# A nanobody against a DUF4174 domain-containing protein

The target was a DUF4174 domain-containing protein from Gammaproteobacteria.

Target sequence: MKYLKYLFLLVFSVFSNASESIPLNDLSSLRWENRLIILNKPTDTEHALSLMKNSSEGINDRHIVWFILKESEALTNYSGRLSESFMSNVRQQYQLKNNTVTLIGKDGGIKSQGSTIDVKALFSIIDAMYMRQREVQLKN

Starting nanobody, numbered sequentially along the chain: QLQLVESGGGLVQAGGSMRLSCAASGSVSGYPMGWHRQAPGKQRELVAAIIRGITAYDDSVKGRFTISRDNTKNTVYLQMNSLKVEDTAVYYCARYGTGGSGDTYWGQGTQVTVSS

Folding the sequences together gives this model.
Amino acid sequence: MKYLKYLFLLVFSVFSNASESIPLNDLSSLRWENRLIILNKPTDTEHALSLMKNSSEGINDRHIVWFILKESEALTNYSGRLSESFMSNVRQQYQLKNNTVTLIGKDGGIKSQGSTIDVKALFSIIDAMYMRQREVQLKN
Amino acid sequence: QLQLVESGGGLVQAGGSMRLSCAASGSVSGYPMGWHRQAPGKQRELVAAIIRGITAYDDSVKGRFTISRDNTKNTVYLQMNSLKVEDTAVYYCARYGTGGSGDTYWGQGTQVTVSS
Repeated sequence: MKYLKYLFLLVFSVFSNASESIPLNDLSSLRWENRLIILNKPTDTEHALSLMKNSSEGINDRHIVWFILKESEALTNYSGRLSESFMSNVRQQYQLKNNTVTLIGKDGGIKSQGSTIDVKALFSIIDAMYMRQREVQLKN
Repeated sequence: QLQLVESGGGLVQAGGSMRLSCAASGSVSGYPMGWHRQAPGKQRELVAAIIRGITAYDDSVKGRFTISRDNTKNTVYLQMNSLKVEDTAVYYCARYGTGGSGDTYWGQGTQVTVSS
């Protein structure tokens, strides 16, 4: 009885520290913080990953979090964990089709959706937006 | 300096269609182009943008509006279908800079009024 009480307190302490790292269940917590690029089941995942990594400075400067959603695994520049339901929640919320690239603004709205992966074109579209222009002005 | 001239605005009944045109005084090839609108008492907001066949739309116009361009005529178009009273605004053509450099050029605007 006495040892079970101490074990219960130790387990709570460990779980309390782990629970502070809540996994991302959907995109709602990124709203108003990040723009999103979602690549759903791209035909060439390694090419898609290379484009994201080679564009990292422009991605970071524009507050972009990207996700490459494979069949059962996601690749991302998000630093936290993704929940088991993350990919299905995202695919259902935006009704994503295979081999699509979706740009989502900070307001959570779809800004562009198509099959072509063109990171420089997506940057140019973002740079046309009022909120992006204000971000650039405030840095100066 | 580059000049942008919008045309095609006017009065239209709700549910109707209208096509806006924006003629540039020089080459716009390789530059992103867009349409913005400003309703009375509101900020100017992006409606649609295009570069290299990639298009973007505000959620309020998606499925109803189509942006296109003809680089040989230095012209960008906005086809507006299923028009609503809340689409009433001054519509501005823009040519943006590339990669965060260069200035944005604006047209003078064209009034679109959607009556019920």

All structures and binding outcomes described here were computed predictions and were not measured.

## I to V at position 54

The first candidate changed I to V at position 54, in CDR2, and ranked about level with its parent, the starting design. Binder I54 had rested against target T116, D118, A121 and I125. Valine, one carbon smaller, kept only the helix residues A121 and I125, suggesting that the loop contacts added little. The change was not kept.

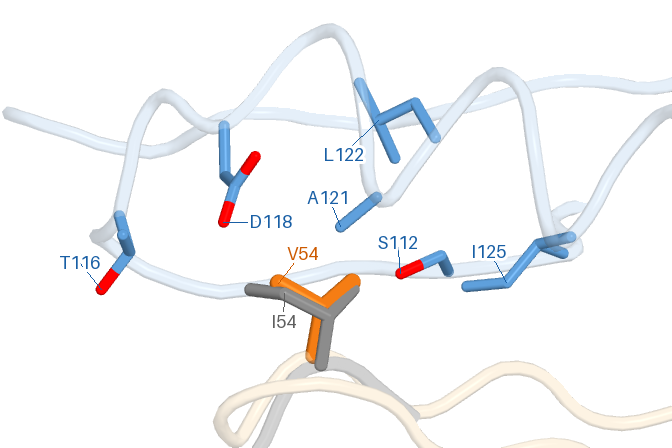
I to V at position 54, with the old side chain gray, the new one orange and target residues, including T116, D118, A121 and I125, blue. Here and below, any dashes link polar atoms that lie close in one sampled model; the description keeps to bonds found in a majority of the models.

## R to G at position 52

Changing R to G at position 52, also in CDR2, made predicted binding far weaker. The arginine had formed a salt bridge with D118 in a target loop, whereas the glycine candidate could not be placed reliably on the target. Loss of the charge pair was a likely cause, perhaps compounded by a more flexible backbone. Arginine stayed.

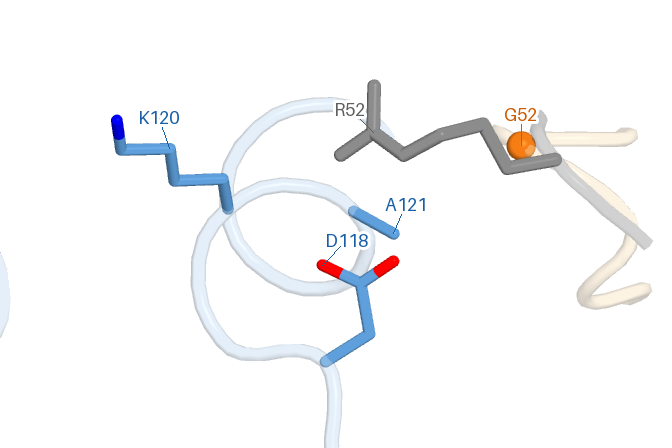
R to G at position 52, laid onto the parent's pose beside target D118, K120 and A121.

## I to F at position 54

A change of I to F at position 54 was strongly disfavored by the calculation and was dropped. Isoleucine had fitted between the target's T116 loop and A121 helix, but phenylalanine yielded no dependable model of the complex. A site that accepted either isoleucine or valine may have been too cramped for a rigid ring.

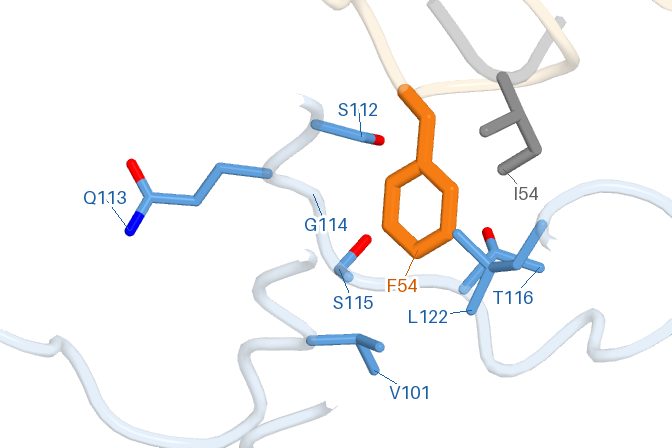
I to F at position 54, with target V101, S112 through T116, and L122.

## P to L at position 32

With P to L at position 32, in CDR1, predicted binding became far stronger, and this candidate became the parent. Proline had touched target S124; leucine kept that contact and also reached I125. The longer nonpolar side chain plausibly covered more of the helix surface, although releasing proline's backbone constraint could also have helped.

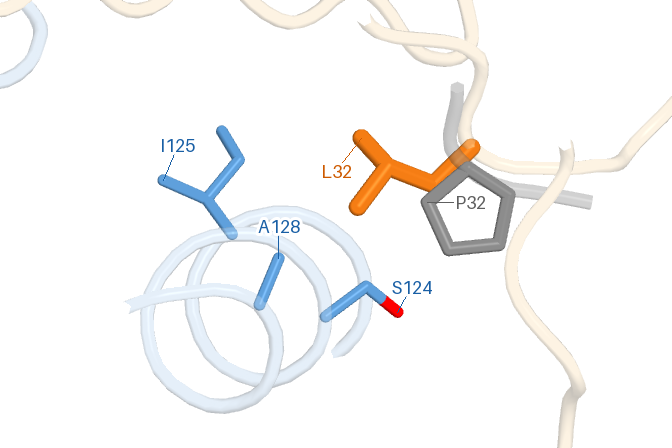
P to L at position 32, beside target S124, I125 and A128.

## L to P at position 32, R to G at position 52 and I to V at position 54

This candidate combined L to P at position 32, R to G at position 52 and I to V at position 54. It ranked far worse and was discarded. In the parent, binder L32 met target S124 and I125, R52 paired with target D118, and I54 touched target T116 and D118. No trustworthy arrangement emerged for the candidate. Earlier comparisons made the proline and glycine plausible causes, but their shares could not be separated.

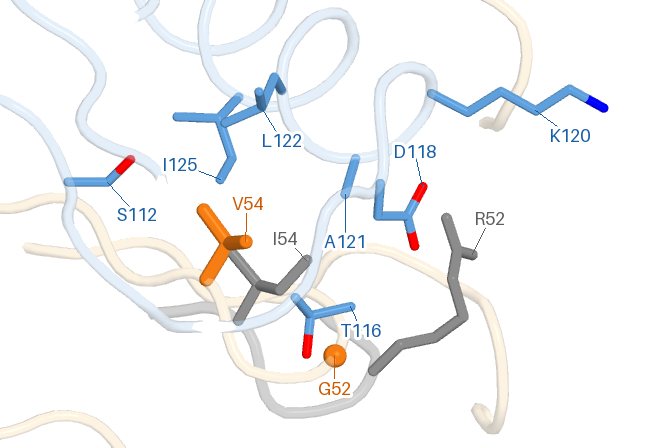
I to V at position 54 and R to G at position 52, with target T116, D118, A121 and I125.

## I to V at position 54, alongside L32

Made alone in the leucine-bearing parent, I to V at position 54 was predicted to be harmless. The side chain exchanged contacts with target T116 and D118 for contact with A121, apparently an even trade. The parent retained isoleucine.

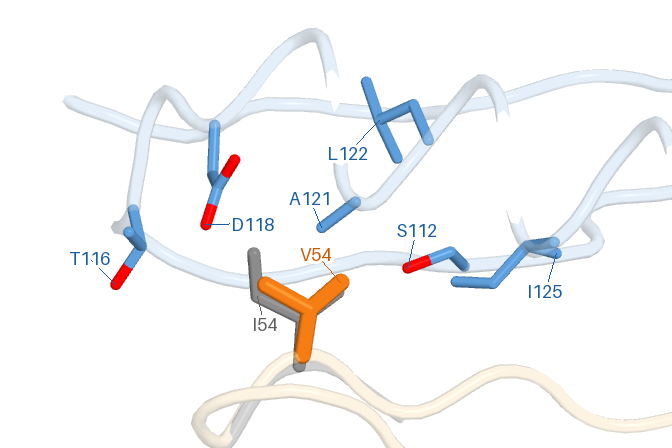
I to V at position 54, near target T116, D118 and A121.

## G to R at position 99

A change of G to R at position 99, in CDR3, left predicted binding about the same and was not adopted. Neither residue engaged the target consistently, so the added charge had no steady partner there. Elsewhere, binder Q43 gained a hydrogen bond to target Y130, without evident benefit.

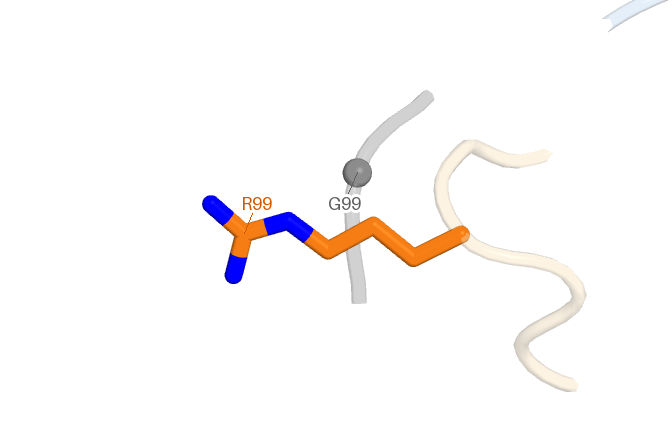
G to R at position 99, with no target residue near enough to be drawn.

## I to V at position 51

Changing I to V at position 51, in CDR2, left the ranking essentially unmoved, and the parent stood. Both side chains lay against target A121, so isoleucine's extra carbon seemed unnecessary for this small nonpolar contact.

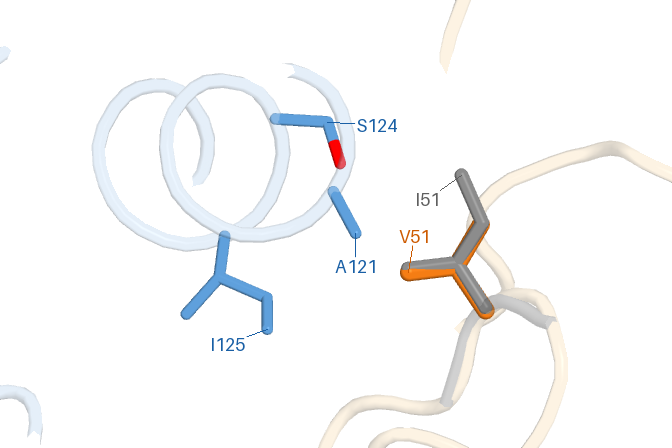
I to V at position 51, beside target A121, S124 and I125.

## L to I at position 32

Changing L to I at position 32 was predicted to be very harmful, so leucine remained. Leucine had lain against target S124 and I125, but its isomer left the binder's placement uncertain. Isoleucine branches closer to the backbone, which may have crowded this site or altered CDR1. Shape appeared to matter more than hydrophobicity alone.

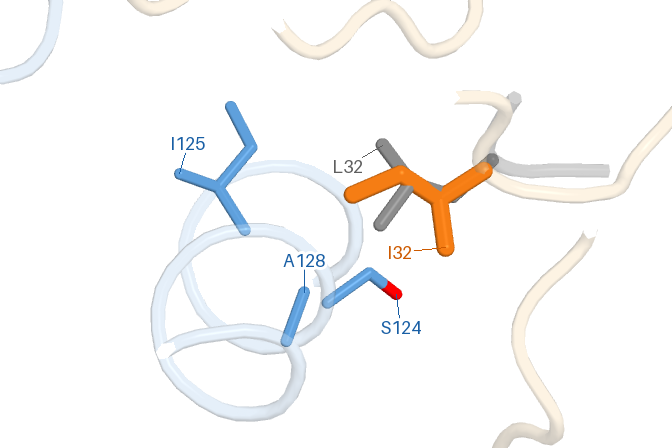
L to I at position 32, with target S124, I125 and A128.

## Y to F at position 96

The candidate with Y to F at position 96, in CDR3, ranked about the same as the parent and did not replace it. Either ring rested on target A128, whose methyl side chain offers no hydrogen bond. The tyrosine hydroxyl therefore looked dispensable.

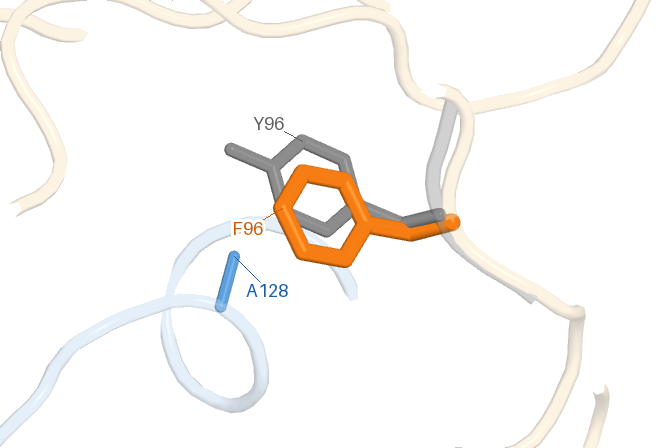
Y to F at position 96, next to target A128.

## R to Y at position 52

After R to Y at position 52, predicted binding was far weaker, and the change was rejected. The salt bridge to target D118 was no longer possible, and the model did not settle on a bound arrangement. Tyrosine is large and can donate a hydrogen bond, yet it fared poorly, as glycine had, pointing to a need for arginine's charge.

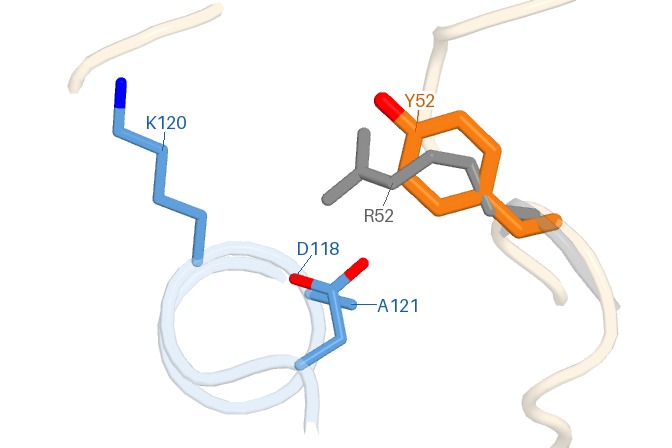
R to Y at position 52, near target D118, K120 and A121.

## G to Y at position 99

Changing G to Y at position 99 made little difference to the ranking. Where glycine had made no lasting contact, tyrosine leaned on target R62 and F123. The added contacts brought no predicted advantage, for reasons the structure did not reveal, and glycine stayed.

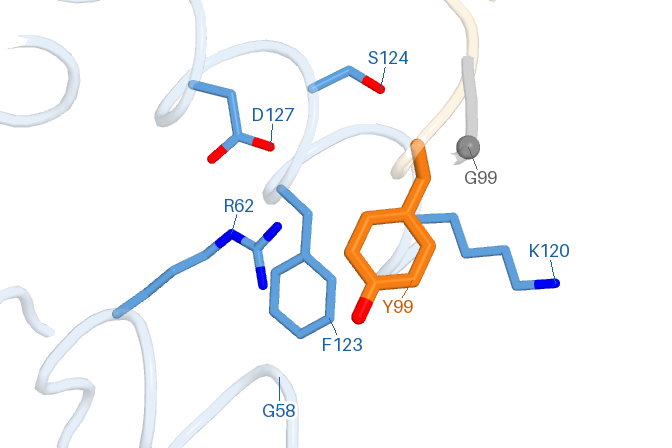
G to Y at position 99, with the parent laid onto the new pose near target R62, F123 and D127.

## Y to I at position 96

The candidate with Y to I at position 96 was favored by the calculation and became the parent. Isoleucine touched target A128, as both aromatic residues had, but contacts shifted elsewhere. Binder I54 gained target A121 and I125, framework D59 formed a salt bridge with target K111, and binder L32 lost touch with target I125. The smaller side chain may have let the whole nanobody sit more comfortably against the target.

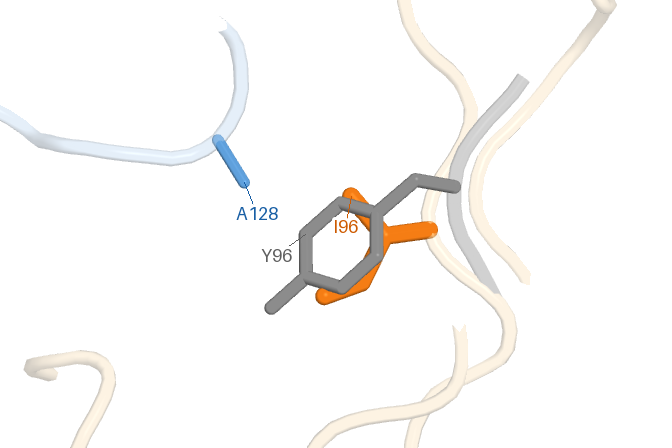
Y to I at position 96, next to target A128.

## I to F at position 54, alongside L32 and I96

In the new parent, I to F at position 54 ranked worse and was not kept. The ring preserved isoleucine's contacts with target T116, A121 and I125 and added V101, Q113, G114 and L122. However, binder A56 lost target I125, while binder Y57 and D59 lost their backbone hydrogen bond and salt bridge, respectively, to target K111. The ring seemed to make room for itself at its neighbors' expense.

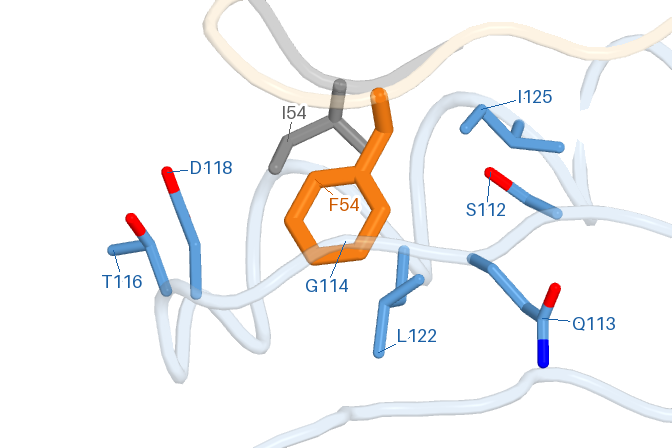
I to F at position 54, among target Q113, G114, T116, L122 and I125.

## G to R at position 99, alongside L32 and I96

On this background, G to R at position 99 was predicted to be neutral and was not carried forward. Unlike glycine, arginine engaged the target, forming a salt bridge with D61. It also approached the positively charged target R62 and R132, and binder T98 lost contact with target A128. Repulsion and lost packing may have offset the new attraction.

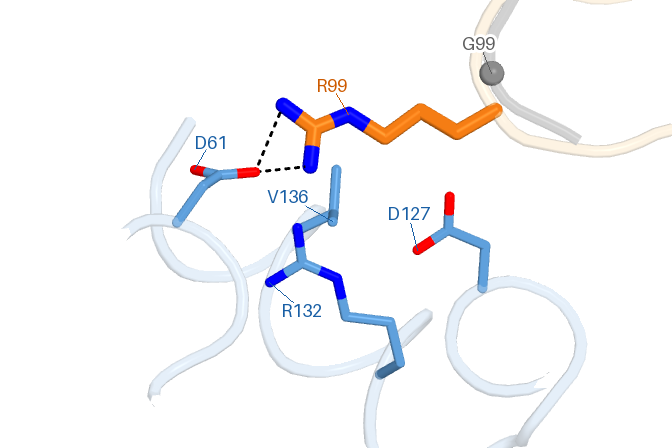
G to R at position 99, with target D61, D127 and R132.

## L to Y at position 32, R to H at position 52 and T to R at position 98

Together, L to Y at position 32, R to H at position 52 and T to R at position 98 were strongly disfavored by the calculation, and none was kept. In the parent, these positions had met target S124, D118, and both D127 and A128, respectively. The candidate's position on the target was too uncertain to interpret. Mostly uncharged histidine probably could not sustain the salt bridge, and the bulkier residues in CDR1 and CDR3 may have crowded the helix, but none of these changes was tested alone.

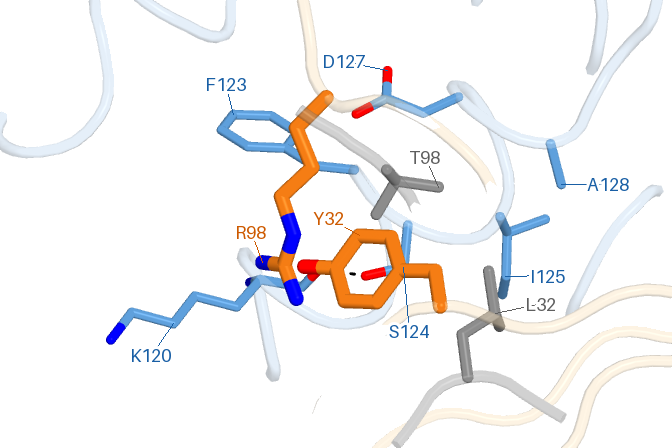
T to R at position 98 and L to Y at position 32, beside target S124, I125, D127 and A128.

## G to E at position 53, I to V at position 54 and G to R at position 99

Combining G to E at position 53, I to V at position 54 and G to R at position 99 strengthened predicted binding, and all three were kept. In CDR2, E53 reached target T116, where glycine had made no steady contact, while V54 gave up T116 and retained target A121 and I125. Binder R99 again paired with target D61 near R62 and R132, and binder T98 again lost target A128.

The valine and arginine had each been neutral alone, although valine was tested only in earlier parents. Glutamate was never tried separately, so the gain could have come from it or from the combination.

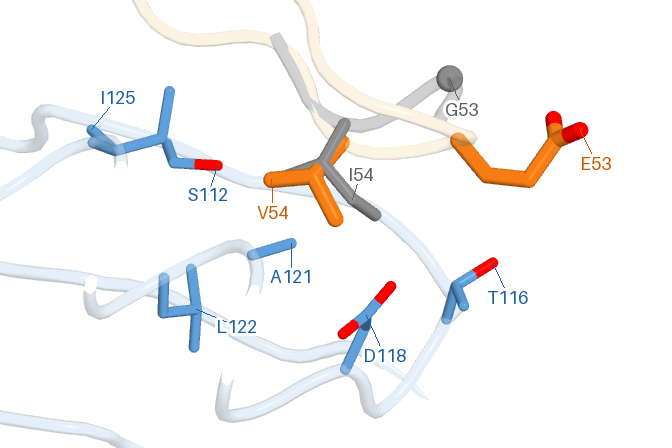
I to V at position 54 and G to E at position 53, with target T116, D118, A121 and I125.

## The resulting design

That last candidate was the best overall and ranked far better than the start. It carried L32, E53, V54, I96 and R99, and its interface was predicted with confidence.

Final sequence: QLQLVESGGGLVQAGGSMRLSCAASGSVSGYLMGWHRQAPGKQRELVAAIIREVTAYDDSVKGRFTISRDNTKNTVYLQMNSLKVEDTAVYYCARIGTRGSGDTYWGQGTQVTVSS

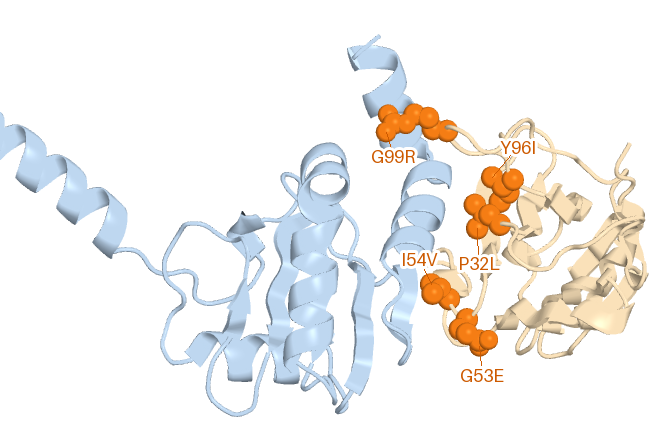
The whole final complex, with the target pale blue, the binder pale orange and side chains that differ from the start as orange spheres.

## What the predictions favored

CDR2 carried much of the modelled interface. The predictions favored arginine at binder position 52, opposite target D118, and compact aliphatic residues, isoleucine or valine, at positions 51 and 54 against target A121 and I125. Binder T55, Y57 and K62 made backbone-involving hydrogen bonds with target S112, K111 and I110, and binder D59 paired with target K111, although these positions were never varied.

Along the target helix, the calculation preferred leucine at binder position 32, near S124, and isoleucine over an aromatic ring at position 96. Position 99 tolerated very different residues, and E53 was tested and favored only in company with V54 and R99. The choices to avoid were uncharged replacements for R52, proline or isoleucine at position 32, and phenylalanine at position 54, even where it enlarged the local contact surface.